A site made mostly of leucine, alanine, valine and aromatic rings offers a binder plenty of oily surface to bury, but few charges or hydrogen bonds to fix its position. That was the problem posed by this largely helical face of a DoxX family protein from Actinomycetota. All structures and binding effects described here were computed, and none is an experimental result.

The target sequence: MNARDLTWQLPLRLTAGTYIVDSGLHKWNPDEETAKQLHGFAAGTYPFLGAVPPVTFSKALAAGETLLGAALLVPAVPARLAGLGLLGFGAGLLGLYAKTPGMRRPGTPFPTQDGVSLAKDSWLVAIGAALVLGDRR

The starting design, a 91-residue minibinder: SFAEKMERNFKKALEYLEKFSDKTFEKLVERGGEKVAEFFGGSEEMKEIMKFILRKYKKDGDILAIALVVAAGWDLFEDVLEELDAEEEAQ

Structure prediction before any mutation:
């Protein structure tokens, strides 16, 4: 990462990266109720996950989030590649938001109280897009 | 569909992983780590993180977690799994 990259990349990569790493690290030894809730959302979209224990699914998410957060924080990882990973991650979570009953207020794209966390993943998509587009490649 | 592709890849990953010896799994760790590093611009840090994750799951006996991770990264892992399967059959 060069000096020019520090003026625009650093706030995006540090804030998103540290948040995502922390989120991933907490999923290695998850709270059982949180693991059941996350697993229930995912299994609604991917029925084969019904054969996977909620804690096991949480550990797989932990891996994905740890890798993604690290890609954002490691300066040697190009912003374009970290940004693409973040776009995919955010889009996947917004997919869950769009497909999960009770997350959106009827007739609008805006969240119920239960959907607020997933709705905010639109910010991760925006950060990912900024990293991809801002990397002059 | 994408969900059907994920399920297929998960089942394939699990089939390979259930056959692999500990020696073959360590080769998956090394070669899988290299694929992840290549994906992230050649980063040695990303390589070592991926290797740590795979070894952790193996130590914990979480073969289903390994299969999920491999299925999620199928484009990176497929050729490695096929190579290792062929090598293990030759032994």
């Amino acid at each position: 990462m060069n000096a020019r990259d520090l003026t625009w990349q650093l706030p995006l990569r540090l804030t998103a990266g540290t948040y995502i790493v922390d989120s991933g690290l907490h999923k290695w030894n998850p709270d059982e109720e949180t693991a059941k809730q996350l697993h229930g959302f995912a299994a609604g979209t991917y029925p084969f996950l019904g054969a996977v224990p909620p804690v096991t699914f949480s550990k797989a998410l932990a891996a994905g989030e740890t890798l993604l957060g690290a890609a954002l924080l490691v300066p040697a990882v190009p912003a374009r590649l970290a940004g693409l990973g973040l776009l995919g991650f955010g889009a996947g979570l917004l997919g869950l938001y769009a497909k999960t009953p009770g997350m959106r207020r009827p007739g609008t794209p805006f969240p119920t109280q239960d959907g607020v966390s997933l709705a905010k993943d639109s910010w991760l998509v925006a950060i990912g897009a900024a990293l991809v587009l801002g990397d002059r490649r | 569909s994408f969900a059907e592709k994920m399920e297929r890849n998960f089942k394939k990953a699990l089939e390979y992983l259930e056959k692999f010896s500990d020696k073959t799994f360590e080769k998956l760790v090394e070669r899988g780590g290299e694929k992840v590093a290549e994906f992230f611009g050649g980063s040695e840090e990303m390589k070592e993180i991926m290797k740590f994750i795979l070894r952790k799951y193996k130590k914990d006996g979480d073969i289903l977690a390994i299969a999920l991770v491999v299925a999620a990264g199928w484009d990176l892992f497929e050729d490695v799994l096929e190579e290792l399967d062929a090598e293990e059959e030759a032994q």

In the starting model, the binder's first helix lay against target Y46, F48 and V52, and its second reached A71 and V77. The third ran along the target from W28 past L67 to V74, while the fourth covered F57 and A60. Binder D62, in a loop, formed a salt bridge with target K59. Each mutant was made from the best binder so far, the incumbent, and compared with it.

The first mutant combined F to L at position 40 with G to F at position 73, and predicted affinity fell. In helix 2, the leucine kept the phenylalanine's contact with target V77 but traded A71 for L81. In helix 4, F73 reached target L67, where glycine had made no stable contact. Either mutation could have been responsible.

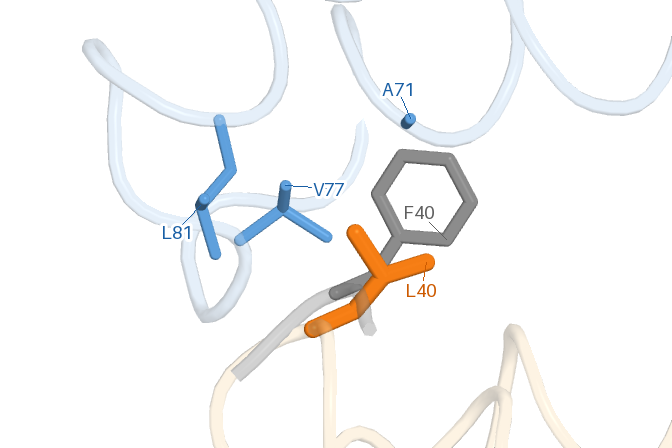
F to L at binder position 40, with the old side chain in gray, the new one in orange, and target A71, V77 and L81 in blue. In every panel, a dashed line is a polar contact in that particular model; the text follows the consensus of the predictions, so the two can differ.

A to L at position 65 was predicted to diminish binding sharply. This helix 4 alanine had only grazed target T56 and A60, and with leucine the binder could not be placed reliably. The light contact may have marked a gap with room for little more than a methyl group.

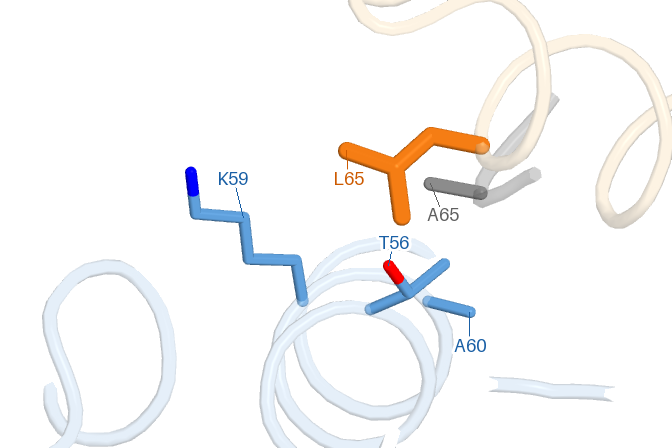
A to L at position 65, beside target T56, K59 and A60.

Pairing E to R at position 7 with V to W at position 36 made the design far less likely to bind, by the model. E7 in helix 1 had rested on target F48, and V36 in helix 2 had brushed L67. No convincing complex emerged, perhaps because of the charge reversal, the bulky indole or both.

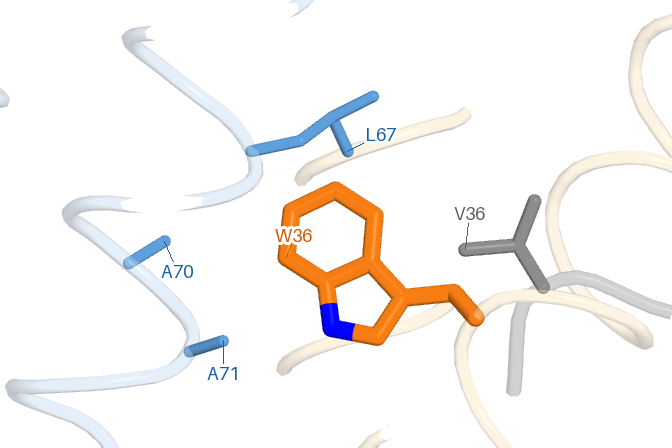
V to W at position 36, overlaid on the incumbent's pose near target L67, A70 and A71.

R to K at position 8, together with G to L at position 73, was predicted to be deleterious. Neither residue at position 8 in helix 1 engaged the target steadily, and L73 only skimmed target L67. Both mutants that enlarged G73 had lost ground, suggesting a preference for glycine, although neither changed it alone.

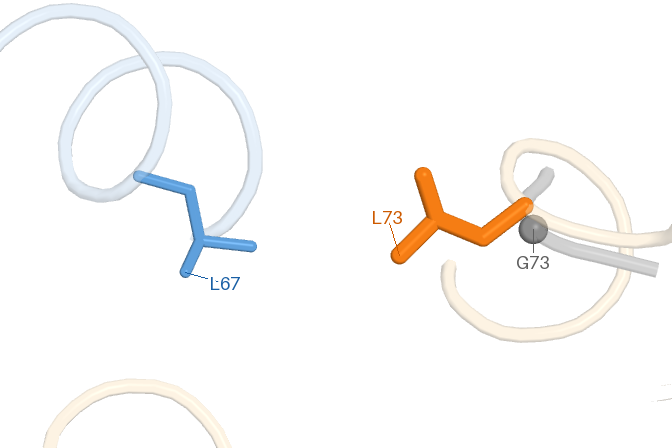
G to L at position 73, beside target L67.

With F to L at position 20 and G to E at position 41, predicted affinity rose. Both positions lay in loops, and position 20 had no lasting target contact before or after. Where G41 had scarcely met target P78 and L81, glutamate packed against them and formed a salt bridge with R80. That was the visible change, but the mutations were not separated, and both passed into the new incumbent.

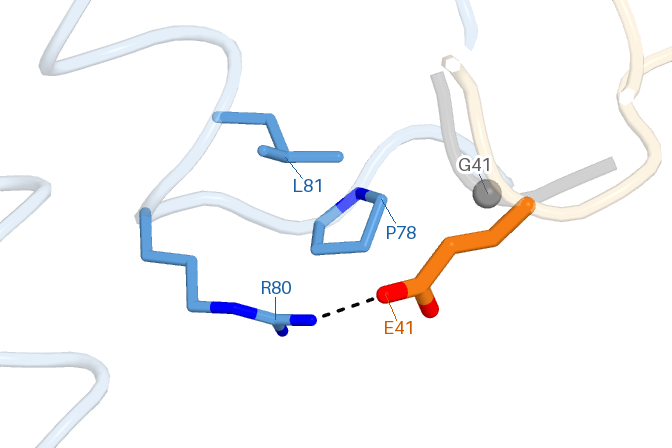
G to E at position 41, with target P78, R80 and L81.

Predicted affinity fell steeply for E to K at position 41 combined with L to M at position 68. The model found no dependable binding arrangement. Lysine may have been repelled by target R80, while flexible methionine may have been a poor substitute for the branched L68, which had nestled among target F48, V52, F57 and A60.

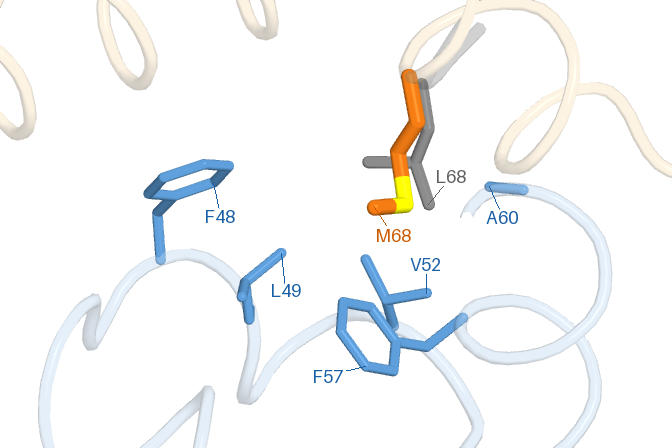
L to M at position 68, among target F48, L49, V52, F57 and A60.

On its own, E to M at position 7 was predicted to be strongly deleterious. Methionine might seem a natural partner for target F48, against which the glutamate had lain, yet the binder's placement became uncertain. That contact does not explain why glutamate was preferred.

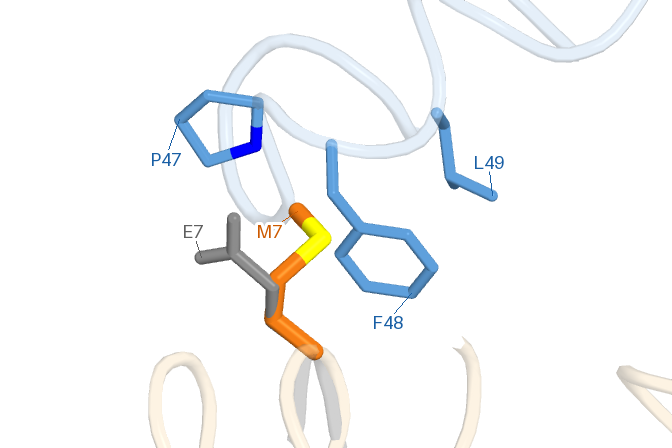
E to M at position 7, overlaid on the incumbent's pose near target P47, F48 and L49.

A mutant carrying A to N at position 3 and D to L at position 62 was much less likely to bind, by the model. A3 had sat against target Y46, and D62 had paired with K59. Putting a polar group on an aromatic patch or removing the charge could each account for the lack of a well-defined complex.

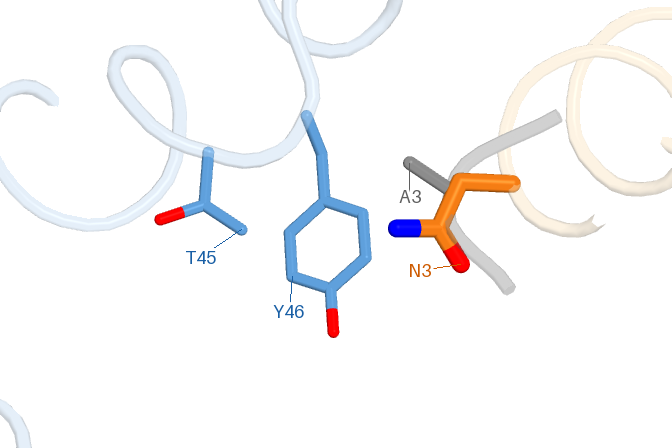
A to N at position 3, overlaid on the incumbent's pose near target T45 and Y46.

F to K at position 40 plus E to D at position 41 was predicted to diminish binding greatly. The binder again had no trustworthy placement. Lysine brought a charge to the spot where F40 had covered nonpolar target A71 and V77, a plausible penalty, though the shorter acid near target R80 may also have mattered.

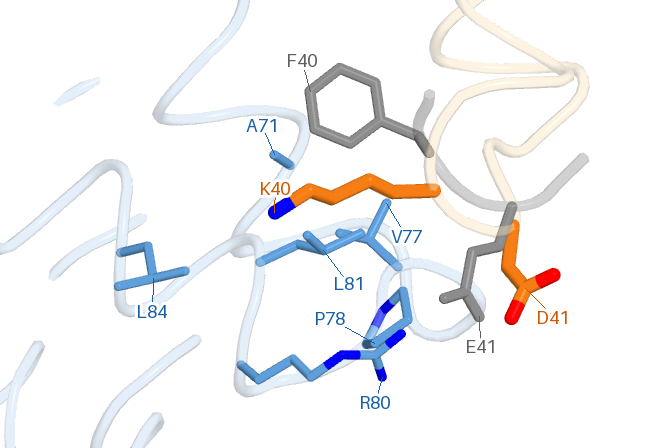
F to K at position 40 and E to D at position 41, overlaid on the incumbent's pose near target A71, V77, P78, R80 and L81.

Combining E to A at position 7 with F to Y at position 40 brought a large fall in predicted affinity and left the complex unresolved. Alanine offered target F48 less side chain, and tyrosine added a hydroxyl that may have been costly to bury near target A71 and V77. Arginine, methionine and alanine at position 7 had now all accompanied heavy losses.

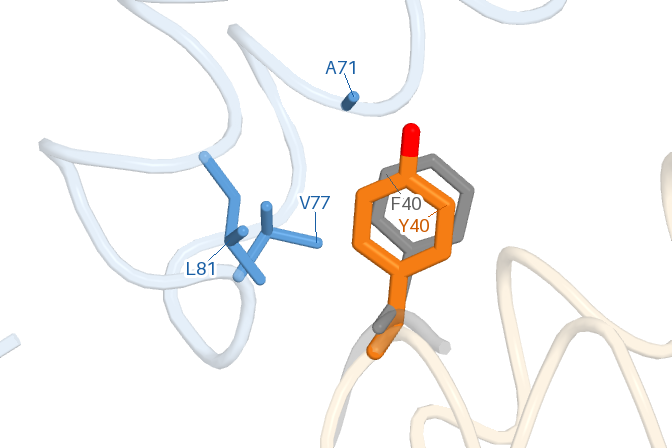
F to Y at position 40, overlaid on the incumbent's pose near target A71, V77 and L81.

F to S at position 39 with K to L at position 56 was predicted to be highly deleterious. The contacts gave no explanation: position 39 in helix 2 still grazed target L81, and position 56 in helix 3 still leaned on target W28. One possibility is that the phenylalanine had supported the binder's own fold.

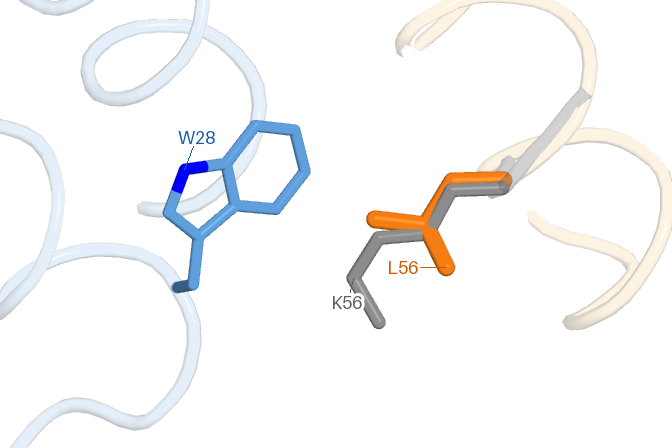
K to L at position 56, beside target W28.

By the model, K to M at position 56 and L to F at position 64 together made the design far less likely to bind. K56 had lain against target W28, while L64 had lightly touched A51, P53 and T56. The mutant could not be positioned with confidence. The ring may have crowded the interface, or lysine, replaced in the previous mutant too, may have suited W28 better than a neutral chain.

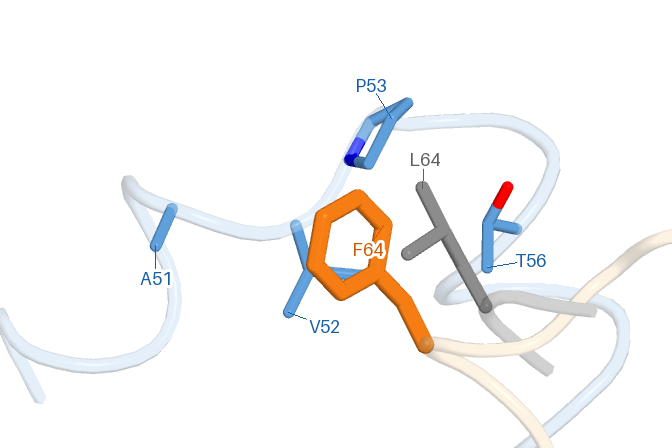
L to F at position 64, near target A51, V52, P53 and T56.

F to L at position 40 with S to A at position 43 was predicted to boost binding, and this mutant became the incumbent. L40 again exchanged target A71 for L81 while keeping V77. In the loop, S43 had only brushed target V74 and V77, whereas alanine settled against A76 and V77, plausibly a better match for that nonpolar surface. Binder M6 also gained contact with target Y46. L40 had now appeared in both a loss and a gain, so its own contribution remained unclear.

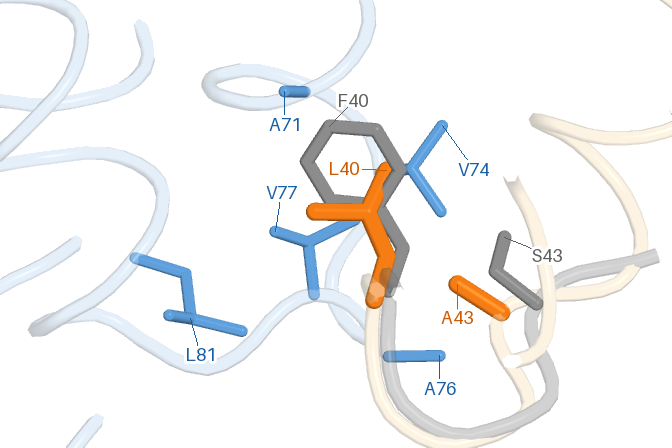
F to L at position 40 and S to A at position 43, with target A71, V74, A76, V77 and L81.

After A to L at position 43, predicted affinity fell sharply. Leucine lost the alanine's hold on target A76 and V77. Binder M6 also parted from target Y46, L40 from L81, and E41 from its salt bridge with R80. Such scattered losses suggest that the larger side chain did not fit and shifted the binder.

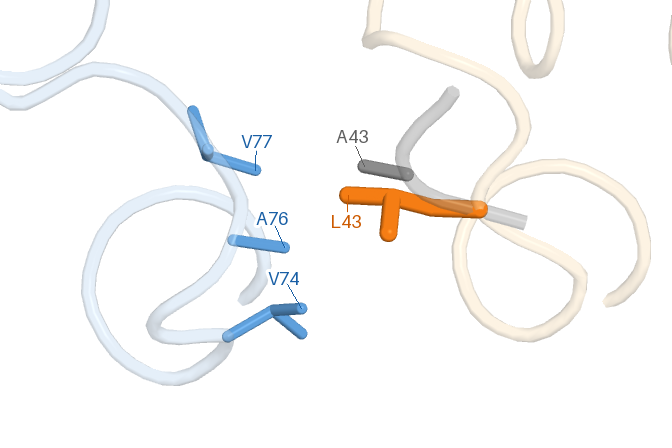
A to L at position 43, near target V74, A76 and V77.

I to F at position 49 was predicted to diminish binding severely. In helix 3, isoleucine had made only glancing contact with target L67 and A70, while phenylalanine packed against A70. Closer contact does not explain the loss, though a rigid ring may have sat awkwardly between the helices.

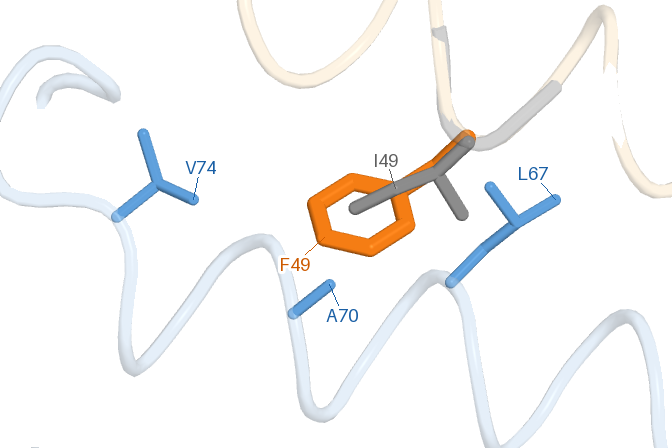
I to F at position 49, near target L67, A70 and V74.

Y to L at position 57 made the design more likely to bind, by the model, and was carried forward. The helix 3 tyrosine had touched target W28, K59 and A63 and hydrogen-bonded to the K59 backbone. Leucine kept only W28, and binder M6 lost target Y46. In exchange, binder I49 packed against target A70, I53 reached T66, and D60 formed a salt bridge with K59. The smaller residue probably let the whole helix seat better.

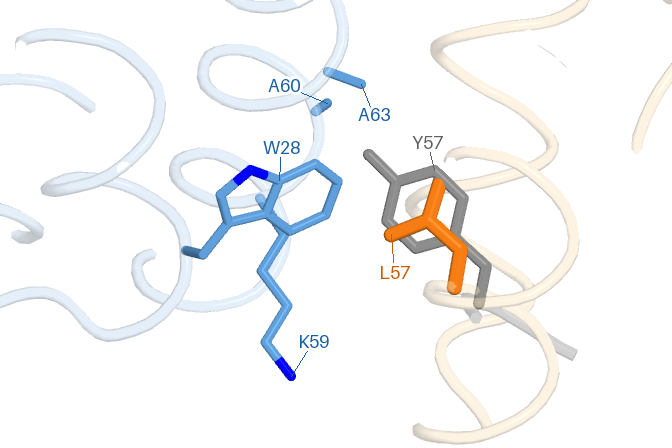
Y to L at position 57, with target W28, K59, A60 and A63.

E to G at position 41 was predicted to be roughly neutral, so the incumbent stayed. Restoring glycine removed the salt bridge with target R80 and loosened contact with P78 and L81. Those interactions apparently added little in this background, a reason for caution in crediting the earlier gain to glutamate.

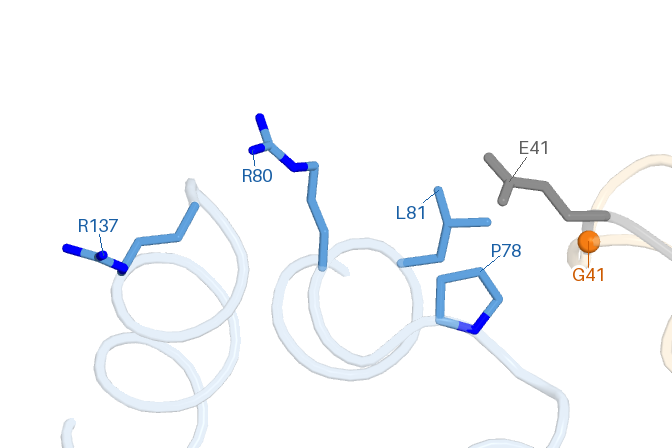
E to G at position 41, with target P78, R80, L81 and R137.

The best design therefore carried F to L at positions 20 and 40, G to E at position 41, S to A at position 43 and Y to L at position 57. By the model, it was far more likely to bind than the starting design, and its interface was predicted with confidence.

The final sequence: SFAEKMERNFKKALEYLEKLSDKTFEKLVERGGEKVAEFLEGAEEMKEIMKFILRKLKKDGDILAIALVVAAGWDLFEDVLEELDAEEEAQ

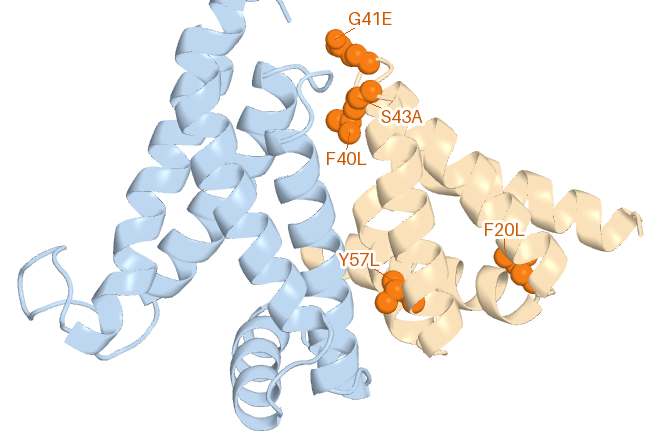
The final complex, with the target in pale blue, the binder in pale orange and the side chains that differ from the start as orange spheres.

For this target, the predictions favored a broad, closely fitted nonpolar face. Binder F2, A3, M6 and F10 covered the patch around target Y46 and F48, with binder L68 beside them. Binder M46, I49, M50 and I53 followed the target helix around L67 and A70. Single mutations gave the clearest preferences: alanine over leucine at positions 43 and 65, isoleucine over phenylalanine at 49, leucine over tyrosine at 57, and glutamate over methionine at 7.

Less direct evidence favored a nonpolar residue at binder position 40, glycine at 73, lysine at 56 beside target W28, and acids at 60 and 62 facing target K59. Position 41 accepted glutamate or glycine, while lysine and aspartate appeared there only in double mutants with much lower predicted affinity. The predictions argued against adding polar groups over the oily patches and, most consistently, against enlarging a hydrophobic side chain simply because its contact looked light.